# Recognition of a MerR family regulator by a nanobody

A surface that mixes hydrocarbon with charge poses a double problem: a partner must cover the nonpolar groups without stranding the polar ones away from water. The largely helical site considered here, on a MerR family transcriptional regulator from Flavobacteriaceae, is such a surface.

Target sequence: MDTQLIHLNDFCTSYEIEITFITELYNYDIIELKRVDDHQFIPLEELPKVEKMVRLHQDLNINIEGLEAVHQLLERNSAMQEELRLLKQKLNRLDAI

Starting nanobody: EVQLLESGGGEVQPGGSLRLSCAASGFTFSDYNMSWYRQAPGKQREWVSVITSPGNAFYAESVKGRFTISRDNAKNTLYLQMSSLRAEDTAVYYCAKINTDLFDGGPDYWGQGTLVTVKP

Co-folded model of the target and the binder:
Amino acid sequence: MDTQLIHLNDFCTSYEIEITFITELYNYDIIELKRVDDHQFIPLEELPKVEKMVRLHQDLNINIEGLEAVHQLLERNSAMQEELRLLKQKLNRLDAI
Amino acid sequence: EVQLLESGGGEVQPGGSLRLSCAASGFTFSDYNMSWYRQAPGKQREWVSVITSPGNAFYAESVKGRFTISRDNAKNTLYLQMSSLRAEDTAVYYCAKINTDLFDGGPDYWGQGTLVTVKP
Repeated sequence: MDTQLIHLNDFCTSYEIEITFITELYNYDIIELKRVDDHQFIPLEELPKVEKMVRLHQDLNINIEGLEAVHQLLERNSAMQEELRLLKQKLNRLDAI
Repeated sequence: EVQLLESGGGEVQPGGSLRLSCAASGFTFSDYNMSWYRQAPGKQREWVSVITSPGNAFYAESVKGRFTISRDNAKNTLYLQMSSLRAEDTAVYYCAKINTDLFDGGPDYWGQGTLVTVKP
């Protein structure tokens, strides 16, 4: 599972995006990349995030610094939603008879 | 309720072809990335292919050039066209729905699987 990898060249060809843009996402800690031998790969679990960042850039002209801000806000939102889910689970157990 | 039902598995000789289907229901199929996985006896489940919501496809190196993933959003159906089959492709093949959580992505629902056997 955690070693399921998409070749970076295949991704960039499919989405018509420069490899340098994807490596910038990595350098800004927005996404993870894995190096195996001479090749770079996108971990499969990262695909939705990489795709989203590419779309924001291509469709809305958001630059790398803007994507970093978006990533931080999405990260915060995800953490809040998980905390809410856990709190709702506790409430459901207290309501059980 | 999310349901994924695979079909199309069977026995085939090396070099043969099979087409797998996965009927999906209980969610808006066109909004989600969909994937195929497989599990050979005694091995861990491994990724085979993914197709994104807009239709971009990616493949594990071991199947690249031999397998083609596709989707028909009008029929809520995921496909895997397998060609040039080898003994090592023998496995139970699973359809998977991919989670939209950008920070904890991956399969969140699985089908029951369909067995593909490539006779030696």

All structures and changes in binding are computed, not measured. Numbering is sequential along each chain rather than by an antibody scheme. Every mutation is made in the binder, on the best design so far, called the parent sequence.

## 1. Asn56Phe

Asn56, in CDR2, hydrogen-bonds to target Ser14 and Tyr15 and rests against the tyrosine. The predicted binding outcome for Asn56Phe, compared with the starting sequence, is a gain. Phenylalanine gives up the hydrogen bonds but lies against both residues, suggesting that covering this patch is worth more than pairing with its hydroxyls. The mutant becomes the parent sequence.

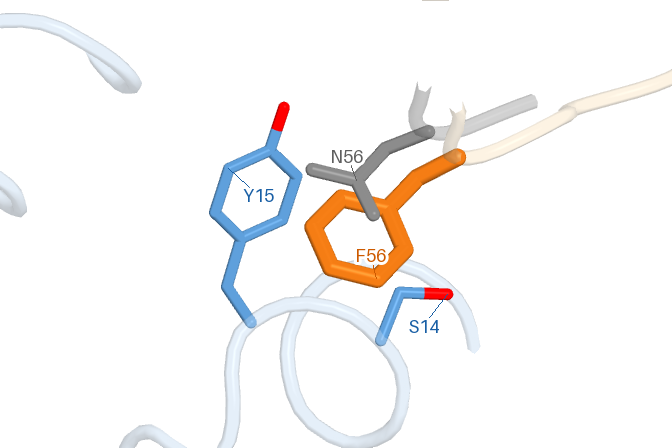
Asn56Phe beside target Ser14 and Tyr15, with the old side chain gray, the new one orange and target residues blue. Only one of the repeated predictions is pictured each time, with dashes for its possible hydrogen bonds; only those that persist from model to model count as bonds in the text.

## 2. Tyr59Leu

Tyr59, also in CDR2, only grazes target Leu5. The modelled grip of Tyr59Leu neither tightens nor loosens. Leucine makes no lasting contact, and the hydrogen bond from binder Tyr37 to target Gln4 disappears, so neither that bond nor the ring at position 59 seems essential. The parent sequence keeps Tyr59.

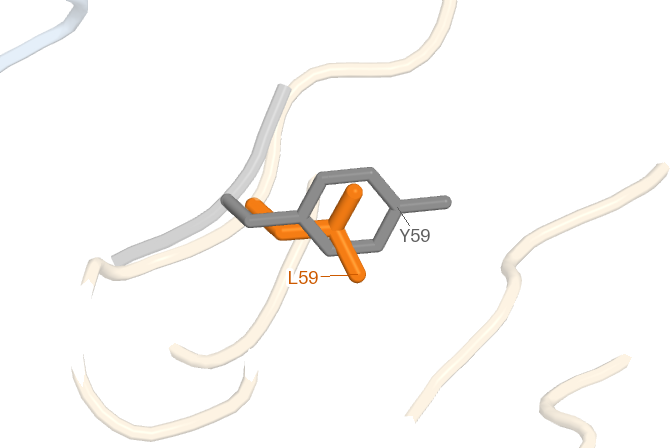
Tyr59Leu, with no target residue near enough to be drawn.

## 3. Thr52Lys/Phe103Tyr

Thr52 in CDR2 hydrogen-bonds to target Tyr15 and touches Glu51, while Phe103 in CDR3 lies along target His71, Leu74, Glu75 and Ser78. For this mutant, predicted affinity falls steeply. Tyr103 hydrogen-bonds to target His71, but Lys52 brings a positive charge close to target Arg55. Repulsion is a plausible cause, although the tyrosine may share the blame. Neither mutation is kept.

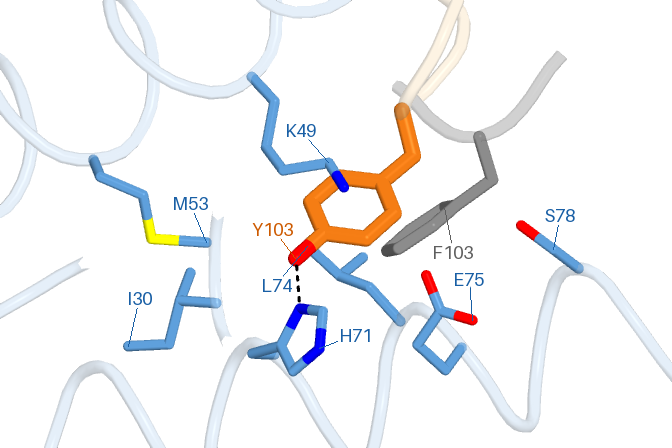
Phe103Tyr among target Lys49, Met53, His71, Leu74 and Glu75, with the old binder laid onto the new pose.

## 4. Val50Phe/Phe58Lys

In CDR2, Val50 meets target Leu44 and Leu47, and Phe58 spans target Ile6, Asp10, Phe11, Ser14 and Tyr15. Against the parent sequence, the computed outcome is a large loss. The mutant cannot be placed reliably on the target, so its contacts are unknown. Crowding at position 50 or a charge replacing the ring at 58 could be responsible, and both mutations are dropped.

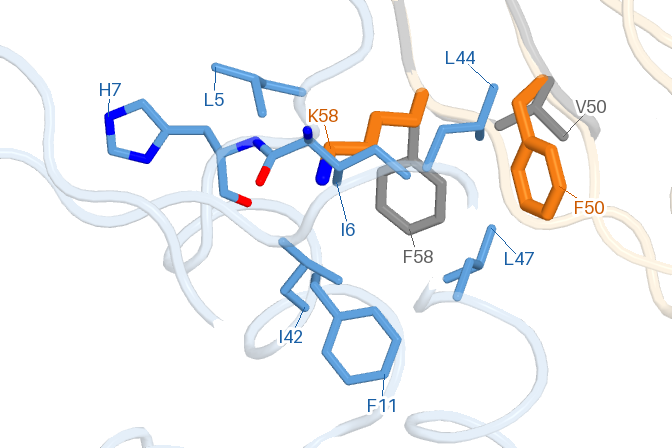
Val50Phe/Phe58Lys laid onto the earlier design's pose, near target Ile6, Phe11, Leu44 and Leu47.

## 5. Pro54Glu/Asn99Ser

Pro54 in CDR2 brushes target Tyr15 and Glu51, and Asn99 in CDR3 just reaches target Pro48. The predicted grip of this mutant tightens. Glu54 forms a salt bridge with target Arg55, whereas Ser99 remains peripheral. The ion pair probably outweighs binder Thr52's lost hydrogen bond to target Tyr15, though a contribution from serine cannot be excluded. Both mutations enter the parent sequence.

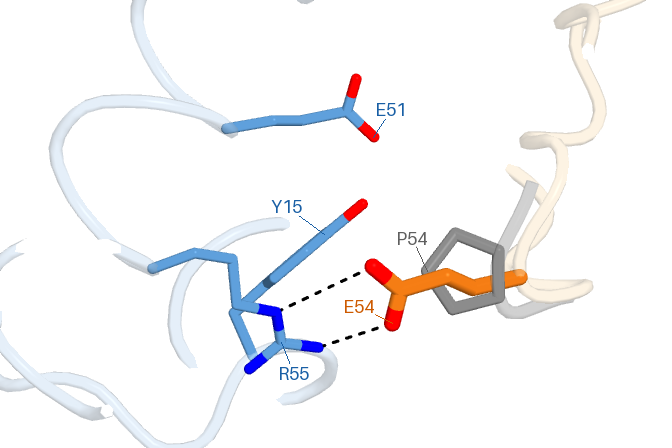
Pro54Glu with target Tyr15, Glu51 and Arg55.

## 6. Leu102Phe/Gly105Arg

In CDR3, Leu102 sits among target Pro48, Lys49, Lys52 and Leu74, and Gly105 shares a main-chain hydrogen bond with target Glu45. Expected affinity falls relative to the parent sequence, which is retained. Phe102 keeps only target Lys49 and Leu74. Arg105 forms a salt bridge with target Glu46 but also approaches Lys49, so repulsion may compound a poorer fit.

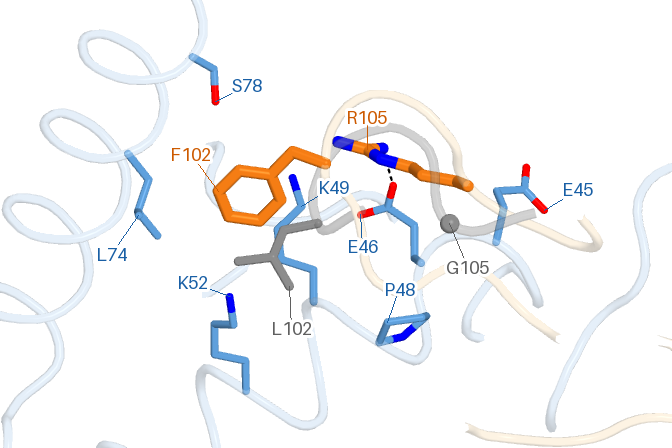
Leu102Phe/Gly105Arg with target Glu45, Glu46, Pro48, Lys49, Lys52 and Leu74.

## 7. Ser99Tyr/Phe103Gln

Ser99 lies at the edge of target Pro48, while Phe103 covers the target helix from His71 to Ser78. The predicted binding outcome is a loss, and the mutant is set aside. Tyr99 adds no substantial contact, and Gln103 merely skims target Ser78. A flexible amide is probably a poor substitute for a broad ring on this helical face.

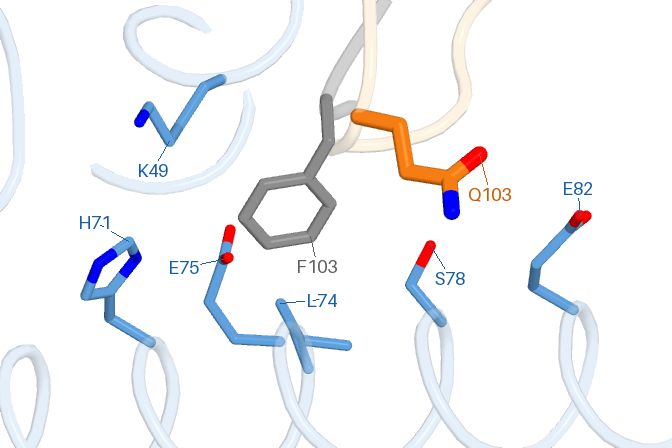
Phe103Gln opposite target His71, Leu74, Glu75 and Ser78.

## 8. Leu102Glu/Gly105Tyr

Leu102 contacts target Pro48, Lys49, Lys52 and Leu74, and Gly105 bonds to the backbone of target Glu45. The modelled grip loosens. Glu102 forms a salt bridge with target Lys52 but abandons its other neighbors, and Tyr105 leans on target Leu44, Glu45 and Pro48 without the backbone bond. The new interactions apparently fail to repay those surrendered, and the parent sequence stands.

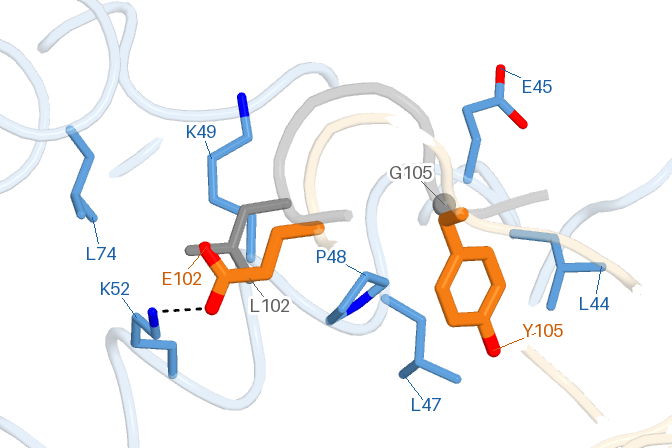
Leu102Glu/Gly105Tyr with target Leu44, Glu45, Pro48 and Lys52.

## 9. Thr52Leu/Gly105His

Thr52 now makes only glancing contact with target Tyr15, Leu47 and Glu51, while Gly105 holds the main chain of target Glu45. Predicted affinity falls sharply, and neither mutation is kept. Leu52 settles against target Tyr15 and Leu47, and His105 still bonds to the Glu45 backbone. These contacts do not explain so large a loss. The cost may be indirect, since binder Phe58 leaves target Tyr15 and binder Glu54 nears the like charge of target Glu51.

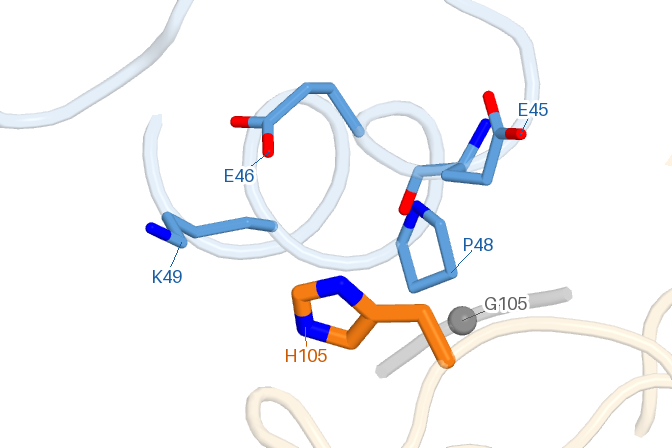
Gly105His with target Glu45, Glu46, Pro48 and Lys49.

## 10. Thr52Pro/Phe58Ala

Thr52 sits loosely by target Tyr15, Leu47 and Glu51, whereas Phe58 engages target Ile6 and the helix from Asp10 to Tyr15. The computed outcome is a large loss, leaving the parent sequence unchanged. No dependable binding geometry emerges. Alanine removes a broad contact surface and proline may distort CDR2, but their effects cannot be separated.

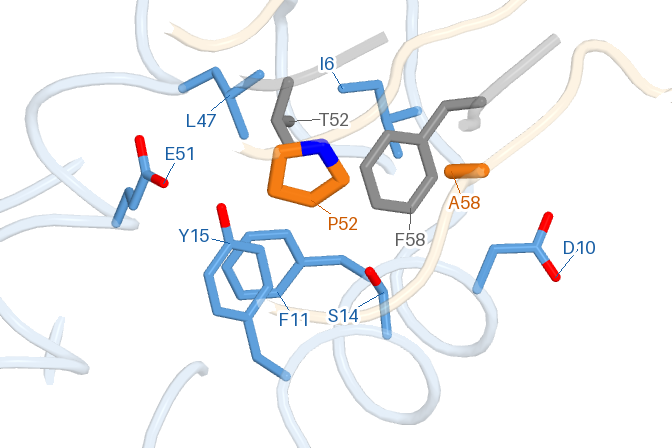
Thr52Pro/Phe58Ala with target Ile6, Asp10, Phe11, Tyr15, Leu47 and Glu51.

## 11. Asn33Trp/Leu102Asp

Asn33 in CDR1 hydrogen-bonds to target Glu51, and Leu102 nestles among target Pro48, Lys49, Lys52 and Leu74. The predicted grip loosens, so the mutant is not pursued. Trp33 covers target Leu47, Pro48 and Glu51 without the hydrogen bond, Asp102 scarcely reaches target Lys52, and the nanobody shifts on the target. The indole's bulk and the missing leucine are both plausible causes.

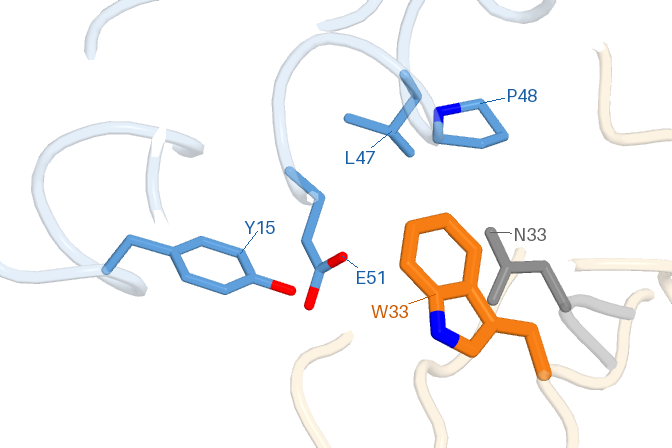
Asn33Trp with target Tyr15, Leu47, Pro48 and Glu51.

## 12. Asn33His/Ile98Leu

Asn33 offers its hydrogen bond to target Glu51, while Ile98 in CDR3 hardly meets target Leu44. For this mutant, computed affinity rises. His33 preserves the bond and adds close contact with target Leu47 and Glu51, and Leu98 rests against target Leu44. Either may help, apparently by filling space without sacrificing a polar partner. Both join the parent sequence.

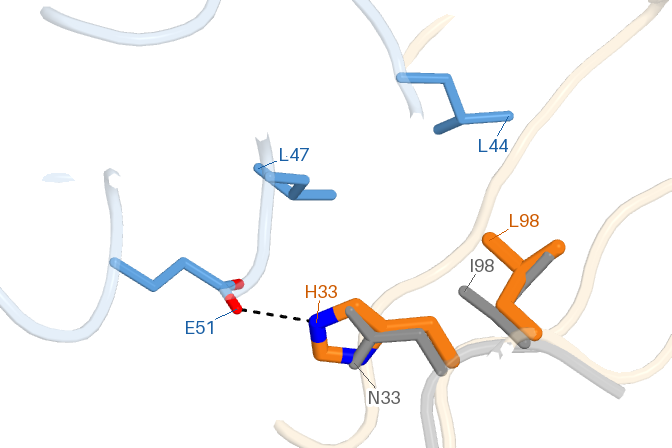
Asn33His/Ile98Leu with target Leu44, Leu47 and Glu51.

## 13. Val50Trp/Leu98Phe

Val50 and Leu98 both touch target Leu44. Compared with the parent sequence, the predicted outcome is a large loss. Both new rings reach that leucine, and Trp50 also meets target Leu47, but binder His33 loses its contact with Leu47 and its hydrogen bond to target Glu51. The added bulk may disturb a close fit, and neither mutation is retained.

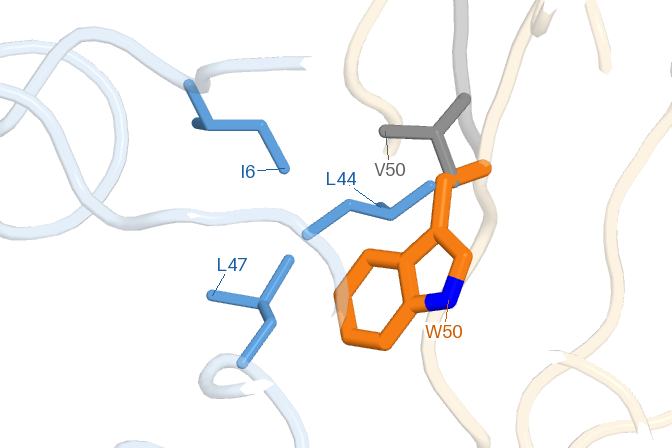
Val50Trp with target Ile6, Leu44 and Leu47.

## 14. Phe56Tyr/Phe58Leu

Both phenylalanines contact target Ser14 and Tyr15, with Phe58 extending to Ile6, Asp10 and Phe11. The modelled grip loosens greatly, and the parent sequence stands. Tyr56 keeps the same neighbors, but Leu58 no longer reaches target Ser14 or Tyr15. This points to the missing ring at position 58, although the added hydroxyl at 56 could also carry a cost.

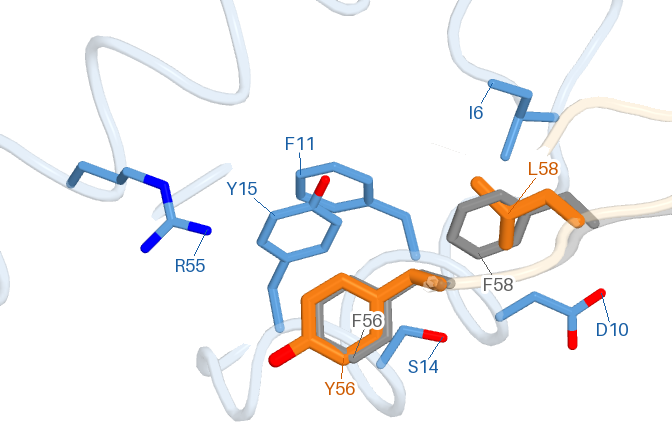
Phe56Tyr/Phe58Leu with target Ile6, Asp10, Phe11, Ser14 and Tyr15.

## 15. Glu54Pro/Phe103Tyr

Glu54 pairs with target Arg55, and Phe103 lies on target Leu74, Glu75 and Ser78. Predicted affinity falls, so both mutations are dropped. Proline removes the salt bridge. Tyr103 hydrogen-bonds to target His71 but leaves Ser78, and binder Gly105 loses its backbone bond to target Glu45. The result fits a useful ion pair at position 54, without isolating it from the tyrosine's effect.

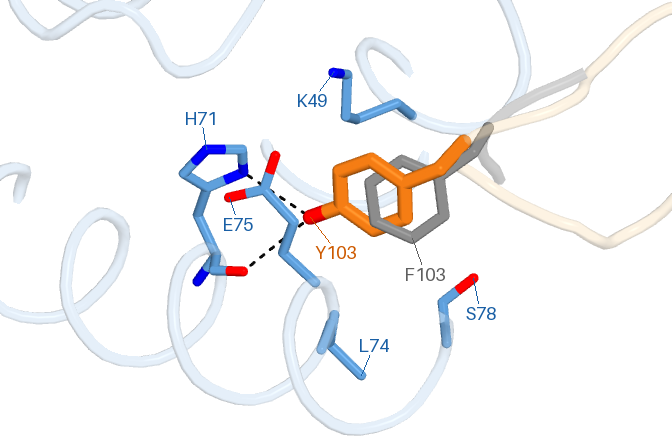
Phe103Tyr with target Lys49, His71, Leu74, Glu75 and Ser78.

## 16. Phe56Gly/Gly106Arg

Phe56 covers target Ser14 and Tyr15, while Gly106 in CDR3 lies at the fringe of target Glu45. The computed binding outcome is a large loss, and the mutant is discarded. Gly56 retains only a trace of contact with target Ser14, and Arg106 forms no salt bridge. Removing the ring is the likelier cause, given its predicted benefit in the first mutant.

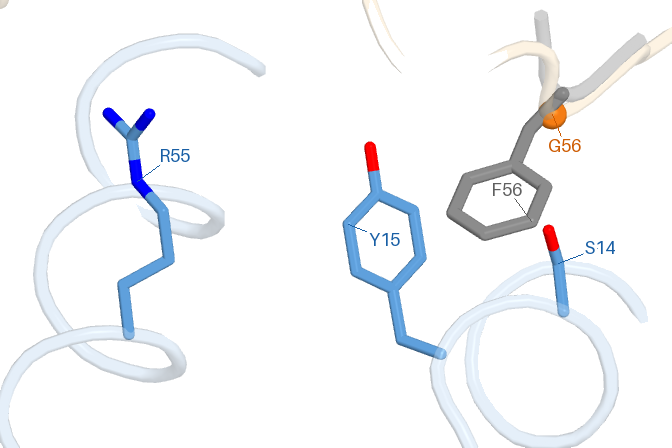
Phe56Gly with target Ser14, Tyr15 and Arg55.

## What the site asks of a binder

The best design is mutant 12, which carries Asn33His/Pro54Glu/Asn56Phe/Ile98Leu/Asn99Ser. It is predicted to bind far better than the starting nanobody, and its interface is modelled with confidence.

Final sequence: EVQLLESGGGEVQPGGSLRLSCAASGFTFSDYHMSWYRQAPGKQREWVSVITSEGFAFYAESVKGRFTISRDNAKNTLYLQMSSLRAEDTAVYYCAKLSTDLFDGGPDYWGQGTLVTVKP

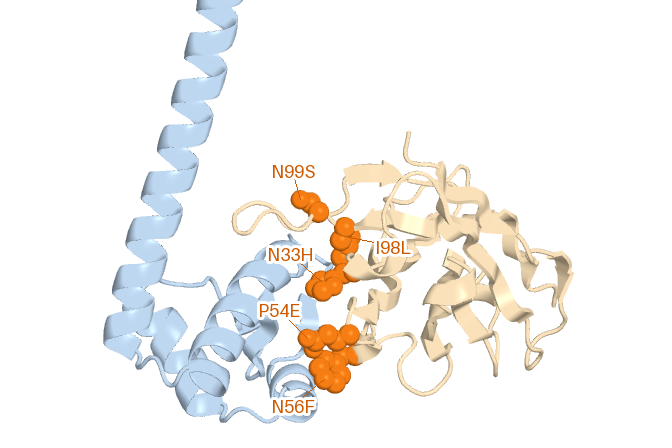
The whole final complex, with the target pale blue, the binder pale orange and side chains that differ from the start as orange spheres.

The predictions favor aromatic cover on two target patches: binder Phe56 and Phe58 around Ser14 and Tyr15, and binder Phe103 along Leu74, Glu75 and Ser78. They also favor modest aliphatic groups, with Val50 and Leu98 on target Leu44, and Leu102 among target Pro48, Lys52 and Leu74. The preferred polar partners are His33 for target Glu51, Glu54 for target Arg55 and the Gly105 backbone for target Glu45. Only Phe56 has its benefit isolated by a single mutation. The framework adds untested contacts, from Tyr37 and Trp47 around target Gln4 and from Lys64 to target Asp10.

The predictions disfavor mutants that remove these rings, put large aromatics at position 50, replace Thr52, Leu102 or Gly105, or set a positive charge beside target Arg55 or Lys49. A new salt bridge or hydrogen bond is not expected to pay when the surrounding nonpolar fit is given up for it.